# Reshaping a minibinder against a nucleotidyltransferase domain

This site asked a binder to cover exposed leucine and phenylalanine side chains while accommodating acidic and basic groups right beside them. It lay on a mostly helical face of a polymerase beta nucleotidyltransferase domain-containing protein from the Microgenomates group. All the structures and binding effects described here were computed, not measured.

Target sequence: MKNPISQNTINKITSLLASEKEIISAYVFGSRAKGKETKSSDLDIGILCLEKSAVNQRRLATDIQKLISGTETDVVLADLSNNPLLLIQIINGNLIYEKNSRERTNLESRVLFSYEDSKHFRNIKKFYLEKSFKEGIYAY

Starting binder: SLSEEELSLEELKERYAREMTELSRRKGFRNFELAELYVQFMRLIRTLKDREDLKRFVKEFRRRFERRLEEVEEEERQ

This is the structural model for those sequences.
Amino acid sequence: MKNPISQNTINKITSLLASEKEIISAYVFGSRAKGKETKSSDLDIGILCLEKSAVNQRRLATDIQKLISGTETDVVLADLSNNPLLLIQIINGNLIYEKNSRERTNLESRVLFSYEDSKHFRNIKKFYLEKSFKEGIYAY
Amino acid sequence: SLSEEELSLEELKERYAREMTELSRRKGFRNFELAELYVQFMRLIRTLKDREDLKRFVKEFRRRFERRLEEVEEEERQ
Repeated sequence: MKNPISQNTINKITSLLASEKEIISAYVFGSRAKGKETKSSDLDIGILCLEKSAVNQRRLATDIQKLISGTETDVVLADLSNNPLLLIQIINGNLIYEKNSRERTNLESRVLFSYEDSKHFRNIKKFYLEKSFKEGIYAY
Repeated sequence: SLSEEELSLEELKERYAREMTELSRRKGFRNFELAELYVQFMRLIRTLKDREDLKRFVKEFRRRFERRLEEVEEEERQ
């Protein structure tokens, strides 16, 4: 089973998403390890755009929920300003919409490089935090 | 070996995948961060549909991967 949403429902969602020029791609992605500790929603849809402030997320989420009746759906609208960890989890999901292949893969590439950059920085930050605790500098 | 112009898109992907695997065998598979990067590379090139986008992505990814590999090798010497 490749997709938890019927193809008919996916087609309706893609028609809705295609009307928004800022939306580049959308994915069904898992909630399993990131802050959705249990089944707080049955379905997670991640939507990538170039500038999320140009998209009315509340209306989009409402319209998508209407198309997926009977299933509680969490819609996440994101751009490169979002946490790279969230972004990588979204693009690793099941692709259900792309505006076109070129824009989608270019944006996914930017997500990957942002994630790579942030991971290196987090490793440096973790090292100094652990050093600070061992030396008692921060423990007060 | 054939020039890149003579390869189909899928053959070119296979060539880049083999080259990245060979590069990763140096030390990439023993470091978790490098192994994760390798997996993400393989996932993304599978979905690329344009030859120039593929070449551009591979060039930049390879540059970053090699730099990180050198950093890992330097850390292990200390």

The 78-residue binder approached mainly with its second and third helices. Its Phe57 and Phe61 covered the target's Leu112 and Phe113, while its Glu36, Lys49, Asp53 and Arg64 paired with opposite charges around them. A script chose the swaps, making each mutant from the best design so far. Below, residues numbered up to 78 are the binder's, and all higher numbers are the target's.

## 1. Leu44 and Glu60

With tyrosine in place of Leu44 and leucine in place of Glu60, the mutant ranked far lower than the starting design. Leu44, on helix 2, had rested against the target's Glu108 and Ser109, and Glu60, on helix 3, against Phe113. No reliable pose emerged. Tyrosine may have been too bulky, but either swap could have been responsible.

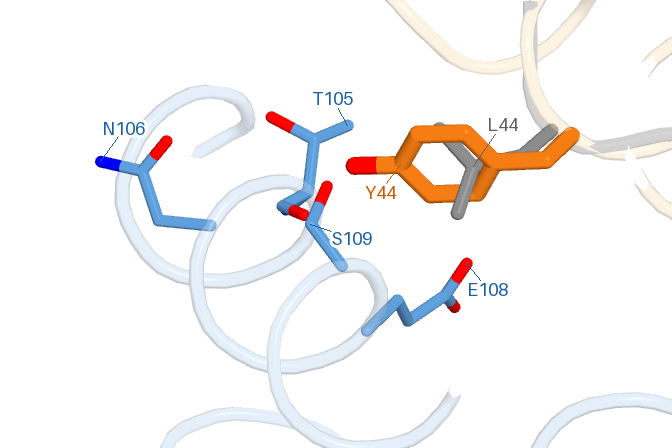
Tyrosine (orange) in place of Leu44 (gray), overlaid on the earlier pose, with target Thr105, Asn106, Glu108 and Ser109 in blue. Throughout, dashed lines are the polar contacts of just the one model drawn; some don't hold up in repeat predictions, and the text doesn't count them.

## 2. Arg43 and Phe57

Asparagine in place of Arg43, with tryptophan in place of Phe57, made predicted binding much weaker. Arg43 had reached from helix 2 to hydrogen-bond with the target's Asn92 and the backbone of Ile91, while Phe57 on helix 3 lay over Ser109, Leu112 and Phe113. The mutant could not be placed with confidence. Asparagine perhaps lacked the reach, or the larger ring did not fit.

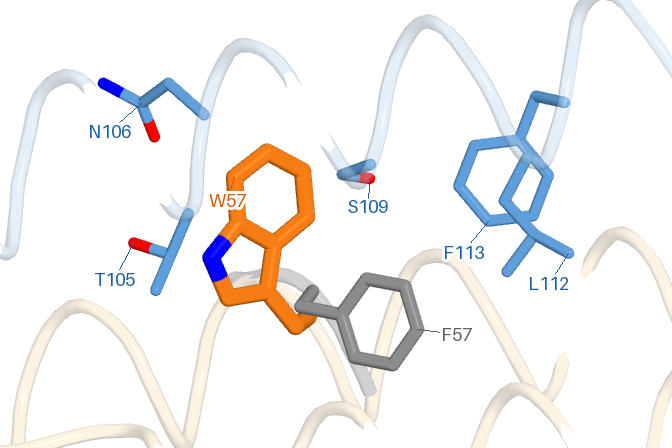
Tryptophan in place of Phe57, beside target Ser109, Leu112 and Phe113.

## 3. Tyr16 and Asp50

The mutant with phenylalanine in place of Tyr16 and glutamate in place of Asp50 was predicted to bind more tightly, and became the best design so far. Neither position, one in helix 1 and one in a loop, held a steady target contact before or after.

Elsewhere, the target's Glu116 gained packing from Arg64 and a salt bridge from Arg67, and no longer had the like charge of Glu33 close by. Those were plausibly better surroundings for an acid, though the contacts did not reveal how the swaps produced them. Both swaps were carried forward.

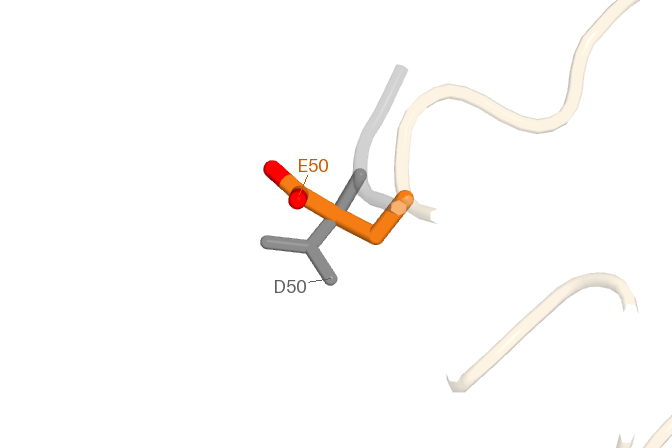
Glutamate in place of Asp50, with no target residue near enough to draw.

## 4. Lys49 and Glu75

Glutamate in place of Lys49 and aspartate in place of Glu75 were together expected to hurt, and were not kept. In the loop, Lys49 had leaned on the target's Ser101, and the glutamate hydrogen-bonded to it instead. Position 75, on helix 3, made no lasting contact either way. The new bond may have been outweighed by putting an acid near Glu98, the lysine's salt-bridge partner in the starting design.

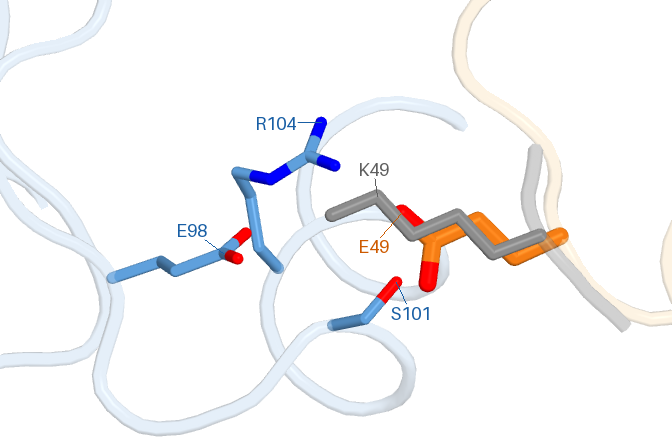
Glutamate in place of Lys49, near target Glu98, Ser101 and Arg104.

## 5. Lys49 and Arg56

Glutamate in place of Lys49, now with phenylalanine in place of Arg56, ranked far below the best design so far. Arg56 on helix 3 had sat near the target's Arg102, so removing its charge might have eased a repulsion, yet the model found no convincing complex. The steeper fall than in the previous mutant suggested that phenylalanine carried a cost of its own.

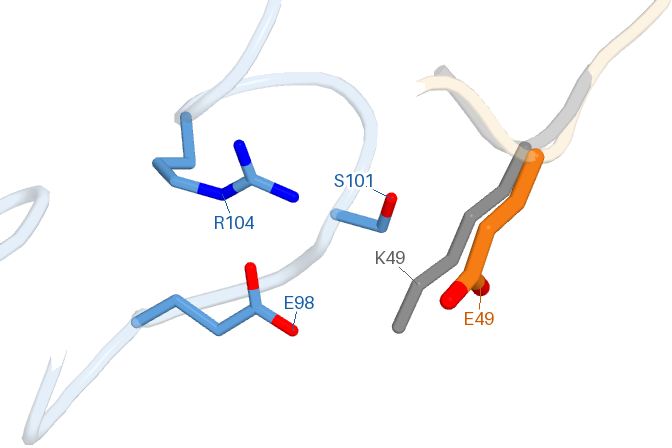
Glutamate in place of Lys49, superimposed on the earlier pose with target Glu98, Ser101 and Arg104.

## 6. Leu37 and Arg67

Predicted binding was much weaker with glutamate in place of Leu37 and aspartate in place of Arg67. Both original residues had engaged the target's Glu116, the leucine by packing from helix 2 and the arginine by a salt bridge from helix 3. The mutant's pose was uncertain, but two new carboxylates facing that acid would probably have repelled it.

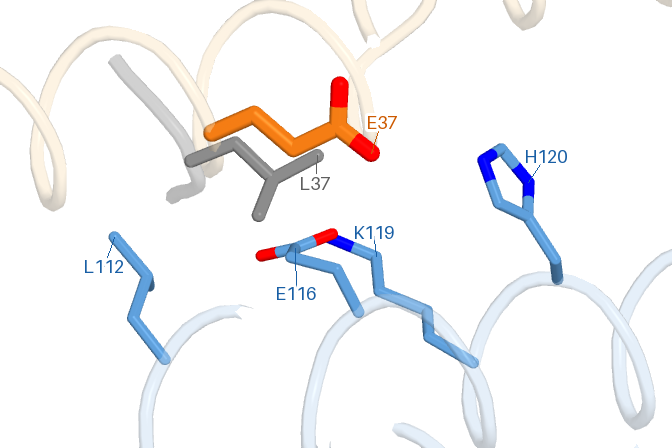
Glutamate in place of Leu37, with target Leu112, Glu116, Lys119 and His120.

## 7. Glu36 and Arg43

Aspartate in place of Glu36, with glutamine in place of Arg43, ranked far lower. On helix 2, the shorter acid preserved the hydrogen bond and packing with the target's Tyr115 and the salt bridge to Lys119. Glutamine, however, only grazed Asn92, where arginine had packed and hydrogen-bonded. Phe57 also left Ser109, while Arg68 gained a hydrogen bond to His120. The contacts pointed toward position 43, although the pair did not isolate it.

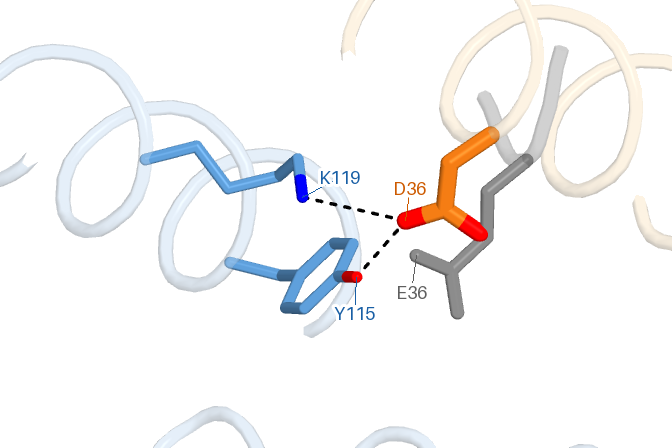
Aspartate in place of Glu36, beside target Tyr115 and Lys119.

## 8. Glu36 and Phe57

With serine in place of Glu36 and tyrosine in place of Phe57, the binder was predicted to bind far more weakly. Serine, short and neutral, lost the target's Tyr115 and Lys119. Tyrosine kept Ser109 and hydrogen-bonded to Asn106, but both it and Phe61 were now off Leu112 and Phe113. Leu44 picked up Thr105, apparently little compensation for losing a salt bridge and the aromatic cover on that patch.

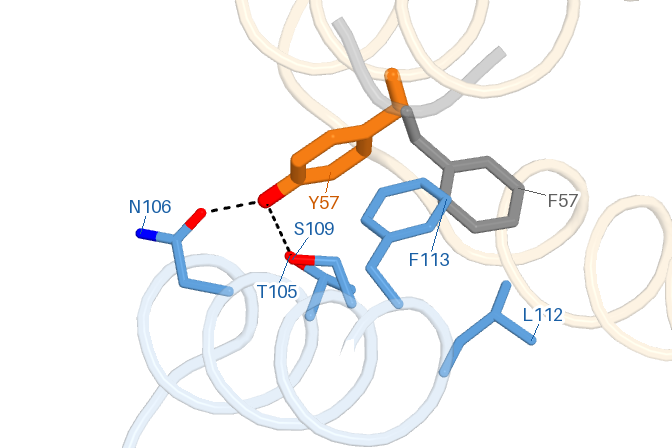
Tyrosine in place of Phe57, with target Asn106, Ser109, Leu112 and Phe113.

## 9. Gln40 and Arg43

Isoleucine in place of Gln40 and lysine in place of Arg43 gave a mutant that ranked lower. Nonpolar contact along helix 2 actually grew: isoleucine kept the target's Leu112 and added Ile88, and Leu44 gained Ile91 and Leu112. Lysine still lay against Asn92 but made no hydrogen bond to it. Positive charge alone may therefore have been a poor substitute for arginine's spread of hydrogen-bond donors.

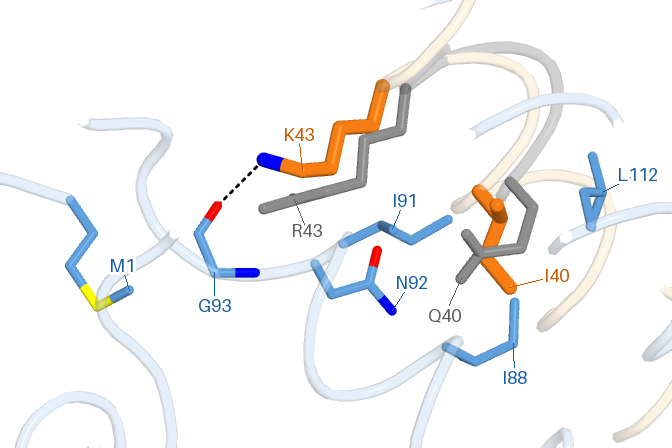
Isoleucine in place of Gln40 and lysine in place of Arg43, near target Ile88, Ile91, Asn92 and Leu112.

## 10. Glu36 and Glu60

Leucine in place of Glu36, with tyrosine in place of Glu60, was expected to hurt badly. Leucine retained none of the acid's contacts with the target's Tyr115 and Lys119. Tyrosine kept Phe113 and reached Ser109, which Phe57 gave up. The binder shifted, and Glu33 lost Lys119 and Asn123 and ended up near the like charge of Glu116. Either a lost polar anchor or crowding by the new ring could have driven that movement.

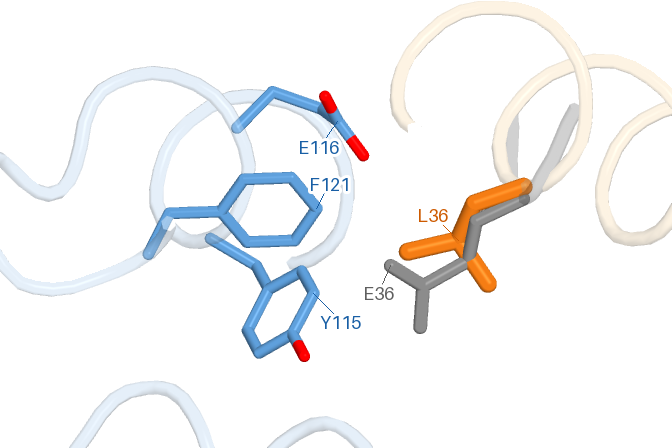
Leucine in place of Glu36, with the old binder laid onto the new pose beside target Tyr115, Glu116 and Phe121.

## 11. Arg43 and Lys49

Glutamine in place of Arg43 and methionine in place of Lys49 left predicted binding far weaker. The old side chains had met the target's Asn92 and Ser101, respectively, and without them no dependable pose was found. Every mutant lacking Arg43 had ranked lower, which suggested that it mattered, although each carried a second swap.

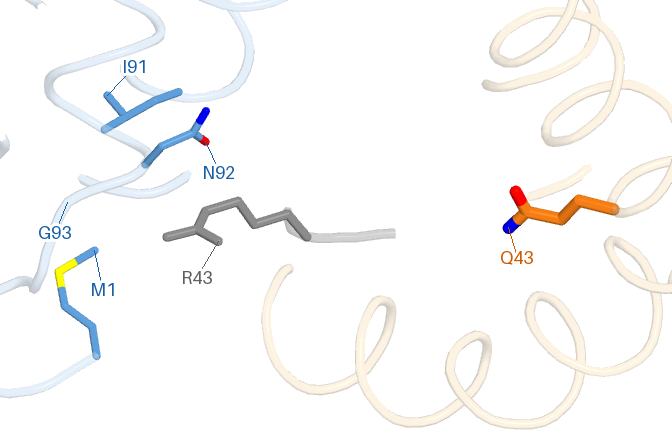
Glutamine in place of Arg43, overlaid on the earlier pose with target Ile91, Asn92 and Gly93.

## 12. Glu36 and Phe61

The mutant with lysine in place of Glu36 and methionine in place of Phe61 ranked far lower. Its placement was too uncertain to read new contacts. Lysine would presumably have turned a salt bridge with the target's Lys119 into a repulsion, while methionine removed a flat ring that helix 3 had laid on Leu112 and Phe113.

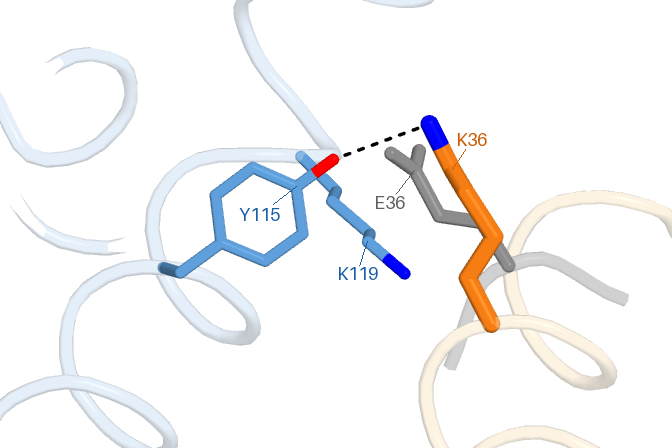
Lysine in place of Glu36, near target Tyr115 and Lys119.

## 13. Glu33 and Leu48

With phenylalanine in place of both Glu33 and Leu48, predicted binding was stronger, and this mutant became the best design so far. Glu33 on helix 2 had touched the target's Lys119, formed a salt bridge with Arg122 and hydrogen-bonded to Asn123. The ring gave up those polar bonds and settled against Glu116 and Lys119. In the loop, Phe48 rested on Thr105 as leucine had.

Charged side chains have nonpolar stems, and covering those may have been worth more than exposed polar bonds that compete with water. Neither swap was tested alone, and both were carried forward.

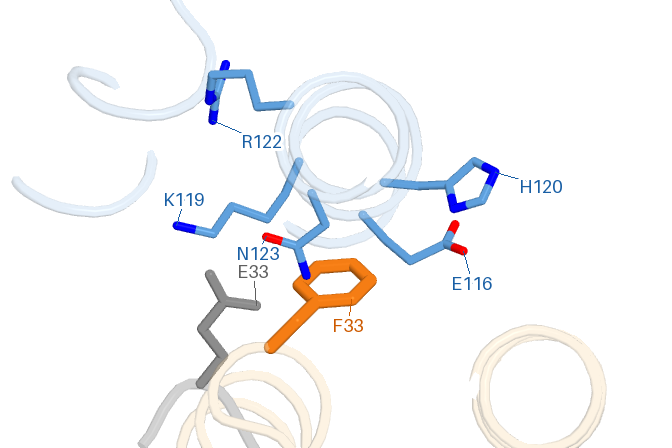
Phenylalanine in place of Glu33, with target Glu116, Lys119, Arg122 and Asn123.

## 14. Phe41 and Leu44

Leucine in place of Phe41, with glutamate in place of Leu44, ranked far below the new best design so far. On helix 2, Phe41 had only brushed the target's Leu112, whereas Leu44 had packed against both it and Glu108. The mutant adopted a different pose in which neither position held a contact. A carboxylate was probably unwelcome between an acid and a hydrophobic side chain.

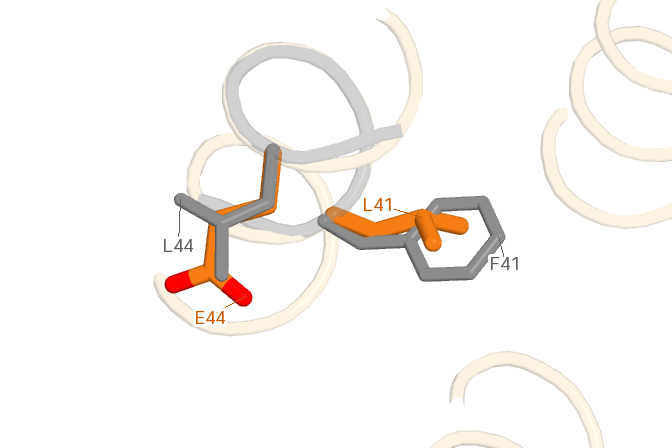
Glutamate in place of Leu44 and leucine in place of Phe41, with the old binder laid onto the new pose and no target residue in range.

## 15. Ser1 and Ile45

Asparagine in place of Ser1 and valine in place of Ile45 left predicted binding about the same, and were not kept. Neither the chain's first residue nor this helix 2 position engaged the target steadily, before or after. Leu37 gained a contact with Tyr115, to no evident benefit.

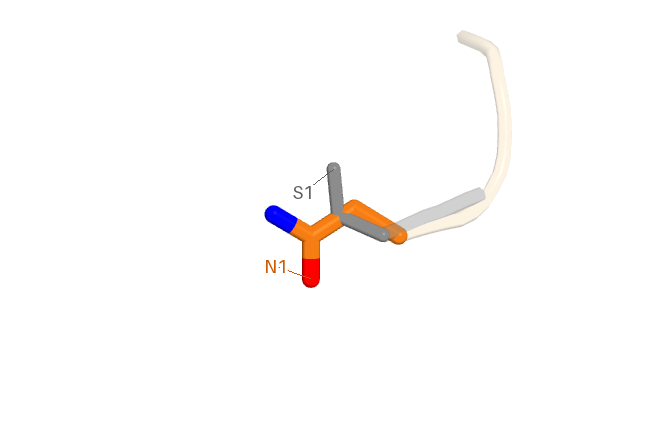
Asparagine in place of Ser1, with no target residue close enough to show.

## 16. Leu37 and Arg64

With tyrosine in place of Leu37 and lysine in place of Arg64, the mutant was predicted to bind much more weakly. Tyrosine kept the target's Glu116 and added Leu112. Lysine stayed on Phe113 but lost arginine's packing on Glu116 and its salt bridges to Glu116 and Asp117. A single amine seemed unable to span both acids as the guanidinium had, though the tyrosine may also have contributed.

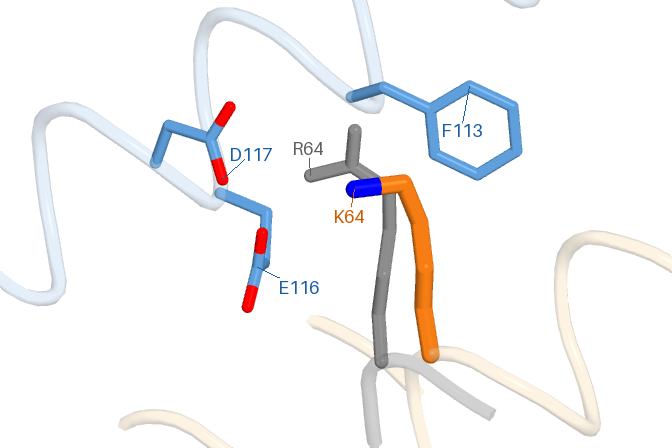
Lysine in place of Arg64, beside target Phe113, Glu116 and Asp117.

## The final design and what the target wanted

The best design overall was mutant 13, which ranked far higher than the start and had a confidently predicted interface. It carried Phe16, Phe33, Phe48 and Glu50.

Final binder: SLSEEELSLEELKERFAREMTELSRRKGFRNFFLAELYVQFMRLIRTFKEREDLKRFVKEFRRRFERRLEEVEEEERQ

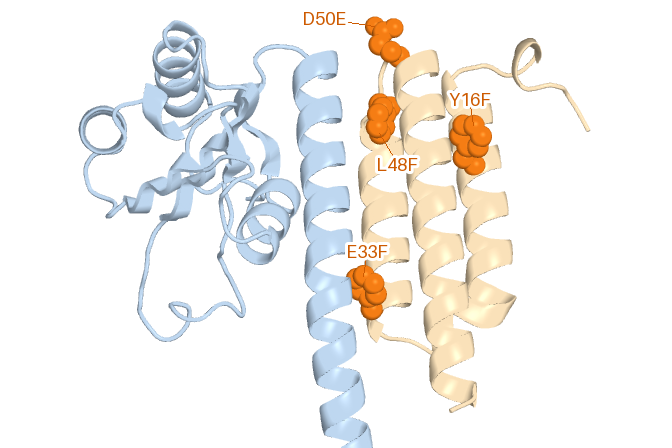
The final complex, with the target pale blue, the binder pale orange and the side chains changed from the start as orange spheres.

The predictions favored a nonpolar center, with phenylalanines at binder positions 57 and 61 over the target's Leu112 and Phe113, and leucines at 37 and 44 alongside. Further out, they favored the pair of phenylalanines at 33 and 48, the first against Glu116 and Lys119 and the second on Thr105.

Around that packing they favored long polar side chains with specific partners: arginine at 43 for Asn92 and the neighboring backbone, arginine at 64 for Glu116 and Asp117, glutamate at 36 for Tyr115, and lysine at 49 for Glu98.

Because swaps always came in pairs, these preferences remained inferences. On that footing, the predictions argued against acids facing Glu98, Glu108 or Glu116, against larger or more polar rings at 57, and against replacing either arginine, even with lysine.